# Mutating a nanobody against a DUF2493 domain-containing protein

The target is a DUF2493 domain-containing protein.

Target sequence: MKIAVIGSRTFDDAKFLSETLDAHNISLLISGGASGADALAEQYAHQKGVKTHIIKPDYKRFGRGATFVRNKEIVLSSEMLIAFWDGKSKGTQYTIEMARTHNVKVQVKYF

Starting nanobody, numbered sequentially along the chain: QVQLVESGGGLVQPGRSLRLSCAASGYPLPIFLMAWYRQAPGKQRELVASIIISGSADYADSVKGRFTISRDNGKNTVYLQMNSLKPEDTAVYYCNVDFTEYWGQGTQVTVSS

This is the structural model for those sequences.
Amino acid sequence: MKIAVIGSRTFDDAKFLSETLDAHNISLLISGGASGADALAEQYAHQKGVKTHIIKPDYKRFGRGATFVRNKEIVLSSEMLIAFWDGKSKGTQYTIEMARTHNVKVQVKYF
Amino acid sequence: QVQLVESGGGLVQPGRSLRLSCAASGYPLPIFLMAWYRQAPGKQRELVASIIISGSADYADSVKGRFTISRDNGKNTVYLQMNSLKPEDTAVYYCNVDFTEYWGQGTQVTVSS
């Protein structure tokens, strides 16, 4: 299953992330290359030998909206989205809404 | 290549209505969020209203109850129905897609006696 991981740059619970991801059969892990949840997911994939696809923002093309557009690409590339969300971040909220709109399976993990 | 074309502005008296529209082209689909901003002379551009692809909308406090944002997803077009217009609404109105730095020329709205 192609699984995207998103979440706050402040997320730092590697154990919680590992336990969450261990419940899935992951053929490709997709992330945004940011700190926090993204970095921990990439570390998990490296340790487990899972292939990764890192999608970074294109600030030259999209300016201040680059992360929003990048998150759209992450969602459209995935079969499932796992979001580690503080319940407050608007960027994460919009990404969850994008996934639901495109019938991408969503799992929200609050912290 | 990305084009945002705003229209529907004009000079109107206070209390009257205008309907703005904006068509987007050349942008990678789908467009999840469409928005209206405005910029009065000497002010920073401010968000007025936004609408996501599902139809859920948000408004600045200054326009709640008077303005209505809507969209036609098949035409990649966003609308702003502006009722009970006030002199404070005088500005150039711009649409935006997905919070990017693409901007059109805007459409002037002037509310004056």

All structures and binding effects here are computed rather than measured, so they may be mistaken.

## 1. Leucine in place of Phe32

The model says leucine in place of Phe32, in the nanobody's CDR1, weakens the interface. The phenylalanine rests against the target's Phe68 and Met98, whereas the mutant cannot be placed reliably. Leucine is also hydrophobic, but probably lacks the reach and flat face of the ring. The starting design remains the current lead.

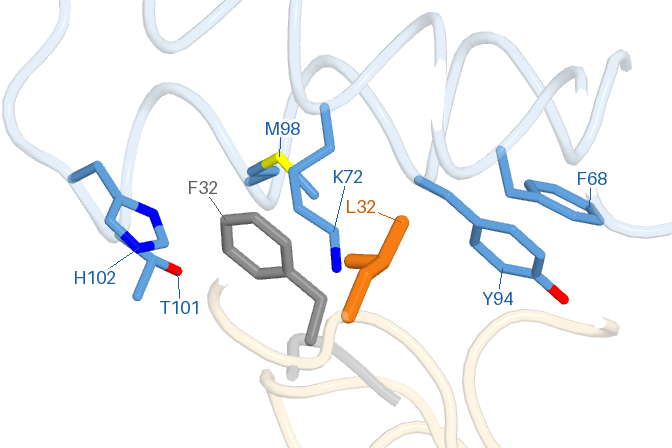
Leucine (orange) in place of Phe32 (gray), with target residues in blue, including Phe68, Tyr94 and Met98. Each close-up shows one of several predicted models, with close polar atoms joined by dashes; the text follows the consensus of the predictions, so the two can differ.

## 2. Serine in place of Leu33

The mutant with serine in place of Leu33 should bind less tightly than the current lead. This CDR1 leucine lies against the target's Phe68 and Tyr94, and without it no dependable binding arrangement emerges. A small polar side chain likely leaves those rings poorly covered, and leucine stays.

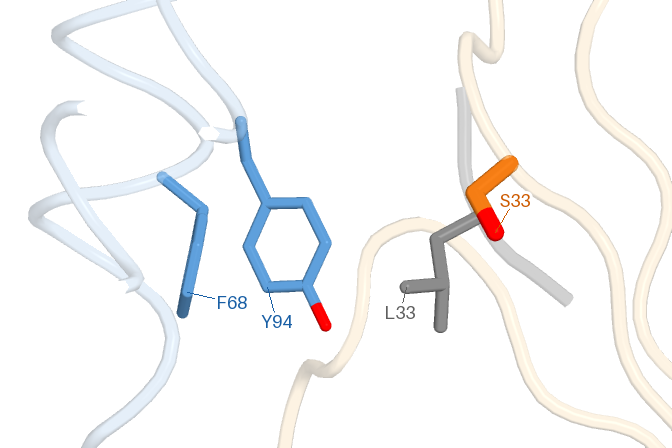
Serine in place of Leu33, beside the target's Phe68 and Tyr94.

## 3. Tryptophan in place of Pro30

The predicted outcome of tryptophan in place of Pro30 is a large loss of binding. This CDR1 proline touches target His102, and its backbone hydrogen-bonds to target Lys72. The mutant's placement is uncertain, but a bulky indole could crowd the site, and losing proline could loosen the loop. The mutation is dropped.

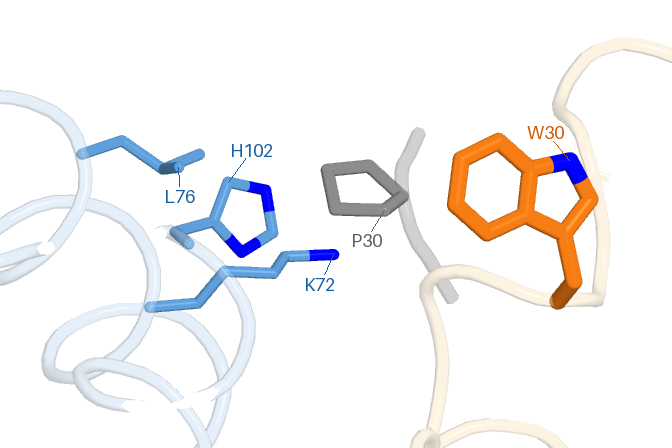
Tryptophan in place of Pro30, overlaid on the earlier pose near target Lys72, Leu76 and His102.

## 4. Valine in place of Thr100

According to the model, valine in place of Thr100 leaves the interface about as strong as before. Both of these similarly shaped CDR3 side chains lean on target Phe62, suggesting that the hydroxyl matters little.

Elsewhere, nanobody Pro30 reaches target Leu76 and nanobody Glu101 hydrogen-bonds to the backbone of target Arg64, while nanobody Ile52 leaves target Tyr94. With no net gain, threonine stays.

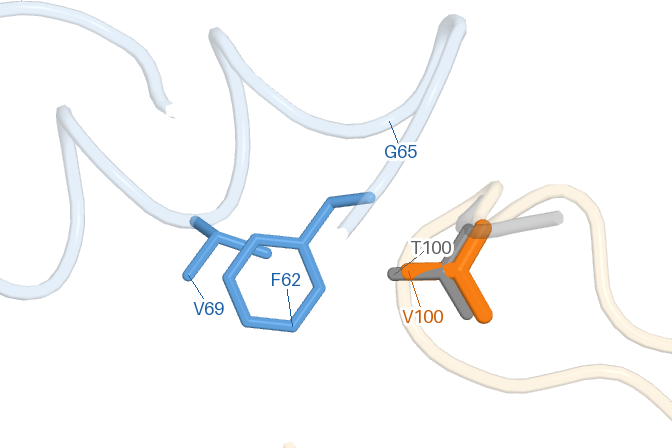
Valine in place of Thr100, with the target's Phe62, Gly65 and Val69.

## 5. Valine in place of Ile31

With valine in place of Ile31, the nanobody is expected to bind more tightly than the current lead. Neither residue makes steady contact with the target, though neighboring Pro30 gains a contact with target Thr101. The benefit may be indirect, with the smaller side chain letting CDR1 settle differently. Val31 is carried forward.

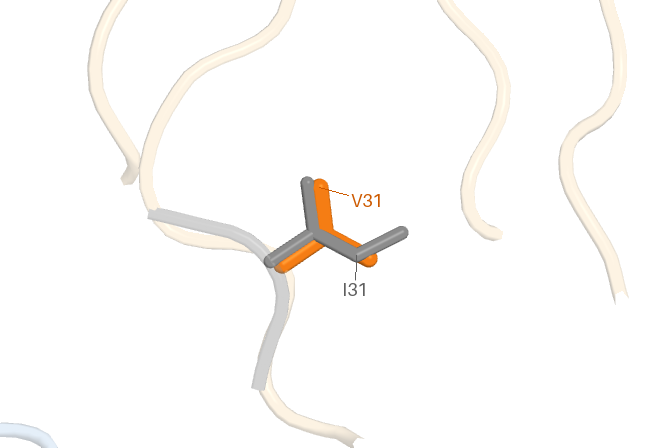
Valine in place of Ile31, with the old nanobody overlaid on the new pose and no target residue close enough to draw.

## 6. Proline in place of Asp98

The computed result of proline in place of Asp98 is a steep drop in binding. This CDR3 aspartate forms a salt bridge with target Lys72 and sits against target Phe68. The mutant finds no convincing fit, plausibly because proline both removes the charge and constrains the backbone. Aspartate is retained.

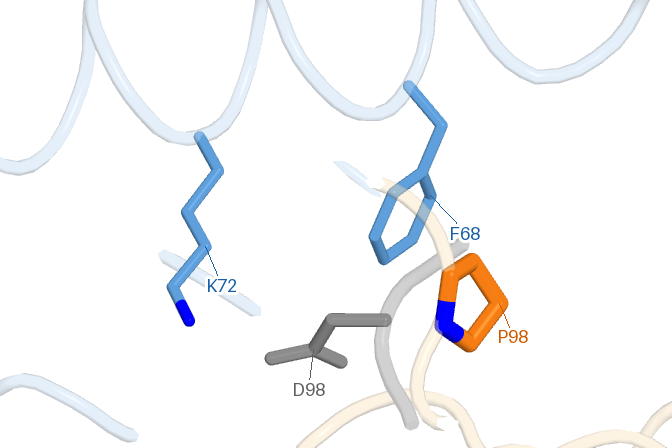
Proline in place of Asp98, overlaid on the earlier pose beside target Phe68 and Lys72.

## 7. Proline in place of Leu33

The model says proline in place of Leu33 greatly weakens the interface. In the current lead the leucine touches target Phe68, while the mutant has no trustworthy position. Like serine, proline probably cannot cover that ring, and it may also distort the end of CDR1. The lead is unchanged.

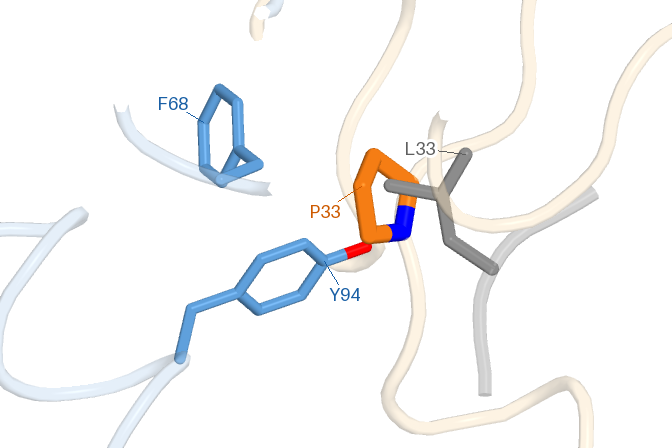
Proline in place of Leu33, near the target's Phe68 and Tyr94.

## 8. Glutamate in place of Pro30

The mutant with glutamate in place of Pro30 is predicted to bind far less tightly than the current lead. Proline now nestles against the target's Thr101 and His102, and the mutant's contacts are too uncertain to read. Since tryptophan fares similarly, proline's compact, rigid shape seems to be what counts, and it stays.

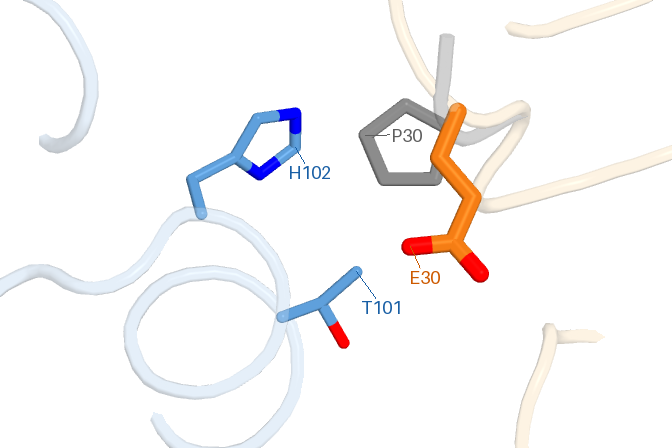
Glutamate in place of Pro30, overlaid on the earlier pose by target Thr101 and His102.

## 9. Aspartate in place of Glu101

The modelled outcome of aspartate in place of Glu101, in CDR3, is a gain in binding. Glutamate touches the target's Arg61 and Phe62 and forms a salt bridge with that arginine. Aspartate instead makes a backbone-to-backbone hydrogen bond with Phe62 and rests on target Gly63.

The nanobody also shifts. Its Pro28 meets target Arg61 and Phe62, and its Leu29 meets target Lys72. Meanwhile its Tyr27 loses a hydrogen bond to that lysine, and its Pro30 leaves target Thr101 and His102. The shorter acid may let the loops seat better overall. Asp101 joins the lead.

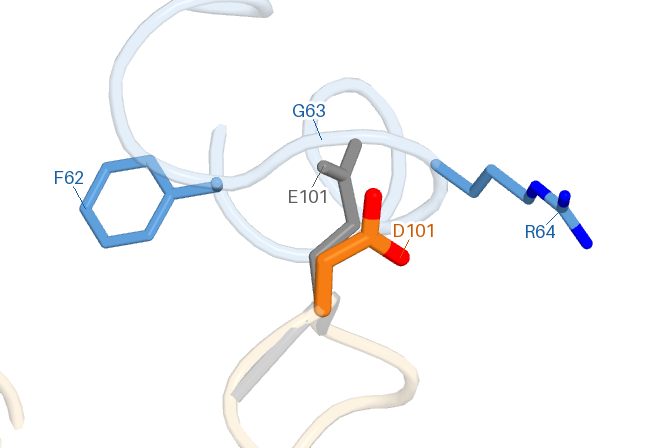
Aspartate in place of Glu101 near target Phe62, Gly63 and Arg64, with the old nanobody overlaid on the new pose.

## 10. Proline in place of Ile53

In the model, proline in place of Ile53 strengthens the interface. The CDR2 isoleucine only grazes target His102, whereas proline sits against target Thr101. Its compact ring may fit this surface better, and may also steady the turn of the loop. Pro53 is kept.

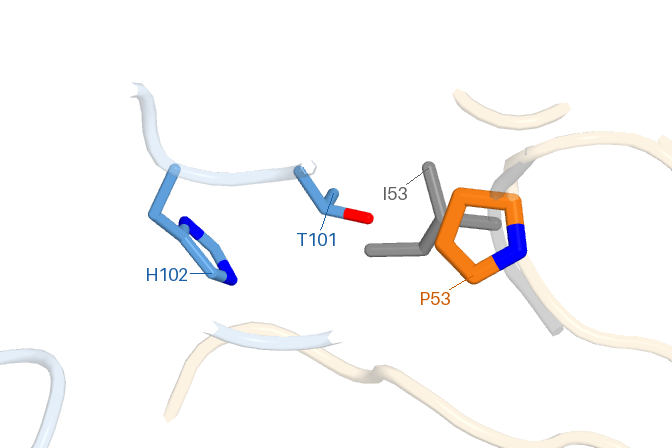
Proline in place of Ile53, with the target's Thr101 and His102.

## 11. Valine in place of Leu29

With valine in place of Leu29, the nanobody is expected to bind about as well as the current lead. This CDR1 leucine lies along the target's Lys72 and Glu73. Valine touches target Phe62 instead, and nanobody Phe32 picks up target His102. It looks like an even trade of packing, and leucine stays.

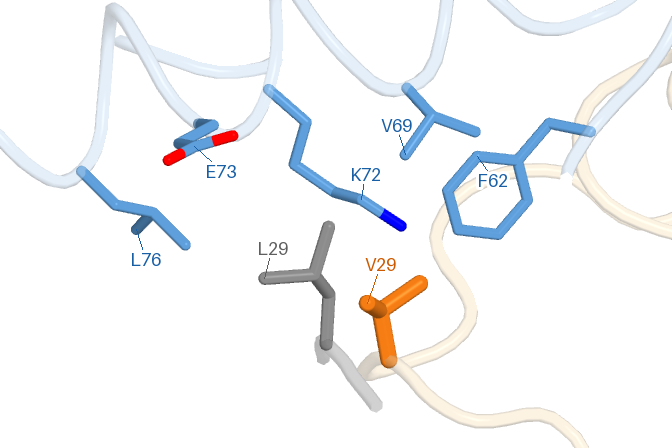
Valine in place of Leu29, among target residues including Phe62, Lys72 and Glu73.

## 12. Histidine in place of Asp98

The predicted result of histidine in place of Asp98 is a severe loss of binding. Aspartate pairs with target Lys72 beside target Phe68, but the histidine mutant has no reliable docking position. A larger, mostly neutral ring is presumably a poor partner for the lysine. The mutation is discarded.

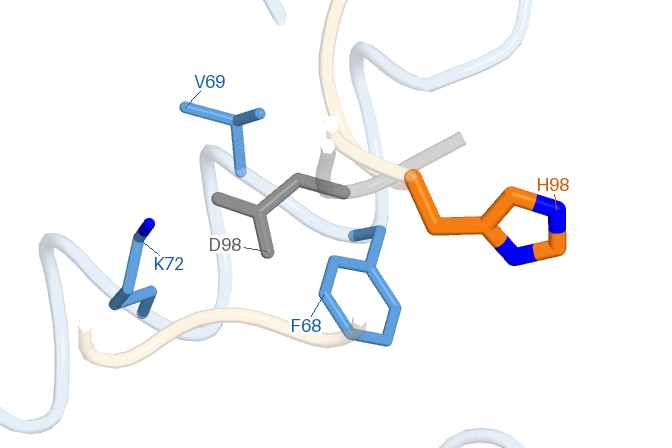
Histidine in place of Asp98, overlaid on the earlier pose with target Phe68, Val69 and Lys72.

## 13. Tyrosine in place of Phe32

The model says tyrosine in place of Phe32 sharply weakens the interface. Both rings contact the target's Phe68, Glu97, Met98 and Thr101, so the contacts do not explain the loss. One possibility is that the added hydroxyl is crowded, or buried without a hydrogen-bond partner. Phenylalanine remains.

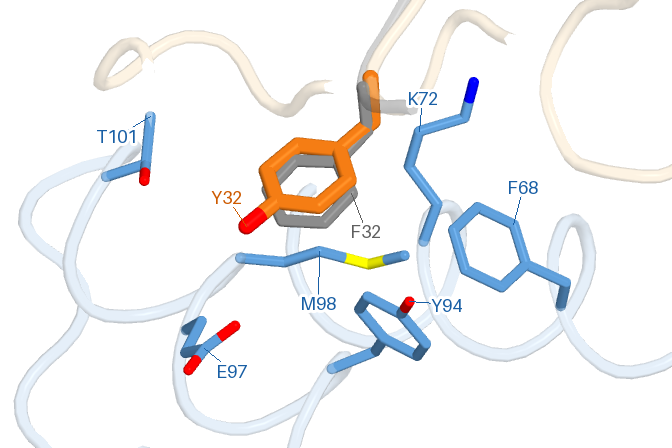
Tyrosine in place of Phe32, among target residues including Phe68, Glu97, Met98 and Thr101.

## 14. Phenylalanine in place of Leu33

The mutant with phenylalanine in place of Leu33 is computed to bind much less tightly than the current lead. The ring still touches the target's Phe68 and Tyr94. However, nanobody Ile52 loses contact with target Glu97, and nanobody Asp58 loses its salt bridge to target Lys90. The extra bulk may push CDR2 away, and the lead keeps leucine.

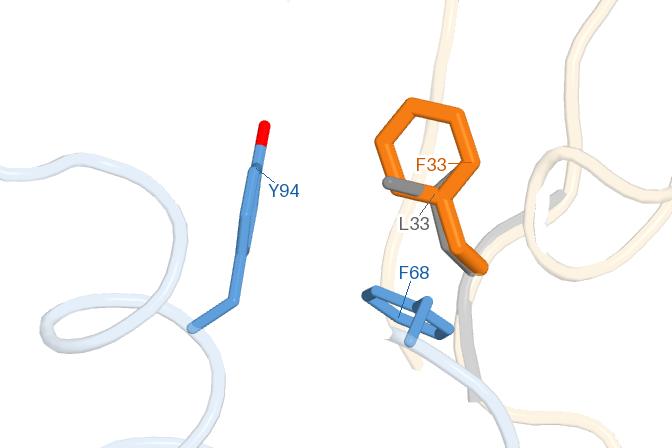
Phenylalanine in place of Leu33, with the target's Phe68 and Tyr94.

## 15. Methionine in place of Asp98

The expected outcome of methionine in place of Asp98 is a large loss of binding. Methionine could in principle cover target Phe68, but it cannot form the salt bridge to target Lys72, and no credible complex emerges. Proline, histidine and methionine all lack the negative charge, which is the likeliest common cause. Asp98 stays.

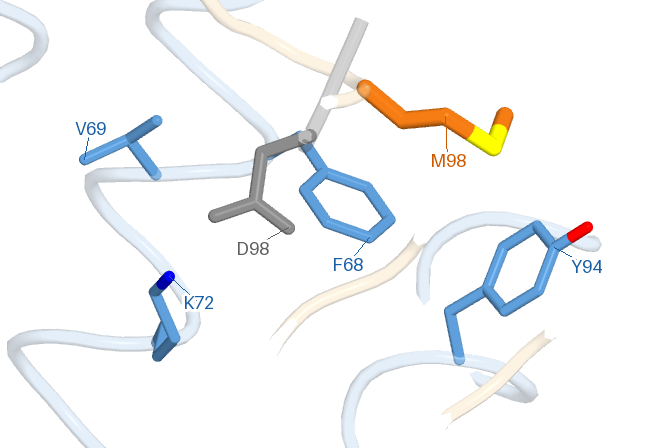
Methionine in place of Asp98, overlaid on the earlier pose near target Phe68, Val69, Lys72 and Tyr94.

## 16. Serine in place of Leu29

According to the model, serine in place of Leu29 makes the interface much weaker. Where leucine lies against the target's Lys72 and Glu73, serine only brushes its Lys72 and His102.

The nanobody moves, so that its Pro28 leaves target Arg61 and Phe62 and its Pro30 loses the backbone hydrogen bond to Lys72. A new contact from nanobody Phe99 to target Gly65 and a salt bridge from nanobody Asp101 to target Arg61 do not compensate. Given that valine is tolerated, CDR1 seems to need a hydrophobic residue here. Serine is rejected.

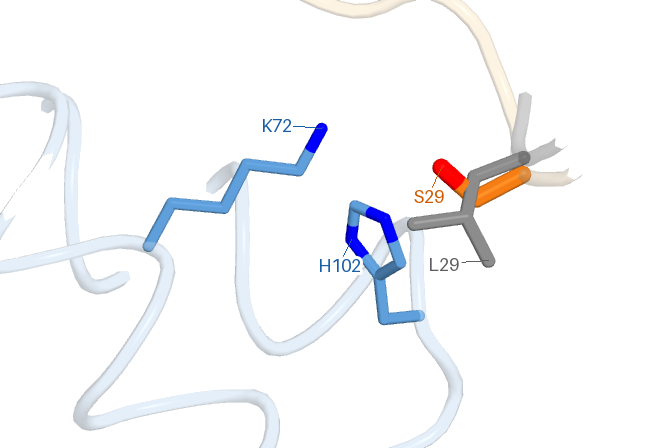
Serine in place of Leu29 near target Lys72 and His102, with the old nanobody overlaid on the new pose.

## 17. Glutamate in place of Asp58

With glutamate in place of Asp58, the nanobody is predicted to bind more tightly than the current lead. Either acid at this CDR2 position forms a salt bridge with target Lys90, so the contacts alone do not account for the gain. The longer side chain may reach the lysine with less strain. Glu58 is carried forward.

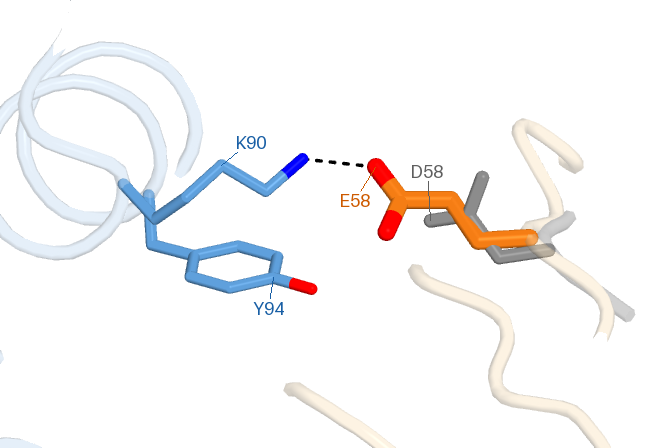
Glutamate in place of Asp58, with the target's Lys90 and Tyr94.

## 18. Asparagine in place of Phe99

The modelled outcome of asparagine in place of Phe99, in CDR3, is a major loss of binding. The backbone hydrogen bond with target Gly65 survives and another forms to target Arg64, but packing against the target's Phe68 and Tyr94 disappears. An added polar contact apparently cannot replace that aromatic packing. Phenylalanine is retained.

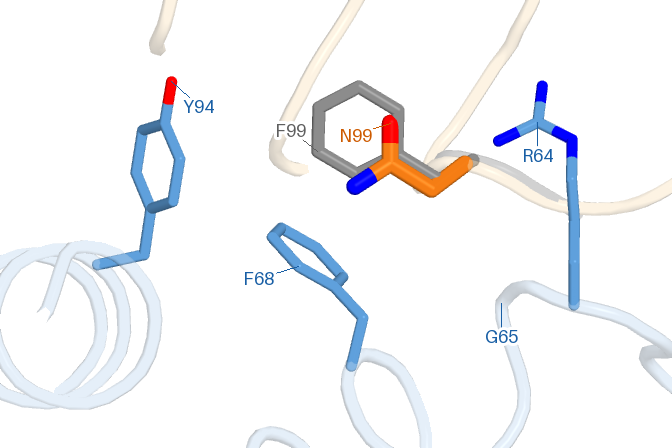
Asparagine in place of Phe99, with the target's Arg64, Gly65, Phe68 and Tyr94.

## The resulting design and what this target wants

The best design carries Val31, Pro53, Glu58 and Asp101. It is predicted to bind far better than the starting nanobody, and its interface is modelled with confidence.

Final sequence: QVQLVESGGGLVQPGRSLRLSCAASGYPLPVFLMAWYRQAPGKQRELVASIIPSGSAEYADSVKGRFTISRDNGKNTVYLQMNSLKPEDTAVYYCNVDFTDYWGQGTQVTVSS

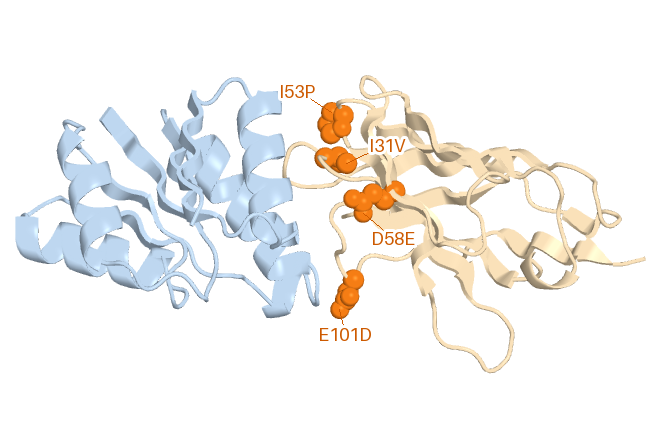
The final complex, with the target in pale blue, the nanobody in pale orange and the mutated side chains as orange spheres.

The predictions favor a closely fitted hydrophobic core, with the nanobody's Phe32, Leu33 and Phe99 covering the target patch formed by Phe68, Tyr94 and Met98. Shape appears to matter as much as hydrophobicity: leucine or tyrosine at 32, serine, proline or phenylalanine at 33, and asparagine at 99 are all disfavored.

Around that core, they favor acids facing the target's basic residues. Nanobody Asp98 pairs with Lys72, Glu58 with Lys90, and Asp101, in the final complex, with Arg64. The preferred length depends on the site, longer at 58 and shorter at 101. CDR3 also hydrogen-bonds to the target's backbone at Arg61, Phe62 and Gly65.

Elsewhere in the nanobody's loops, the predictions favor proline at 30 and 53, valine at 31, and leucine or valine at 29, while position 100 accepts threonine or valine. They argue against removing the charge at 98, putting a bulky or acidic residue at 30, or trading a hydrophobic contact at 29, 33 or 99 for a small polar side chain.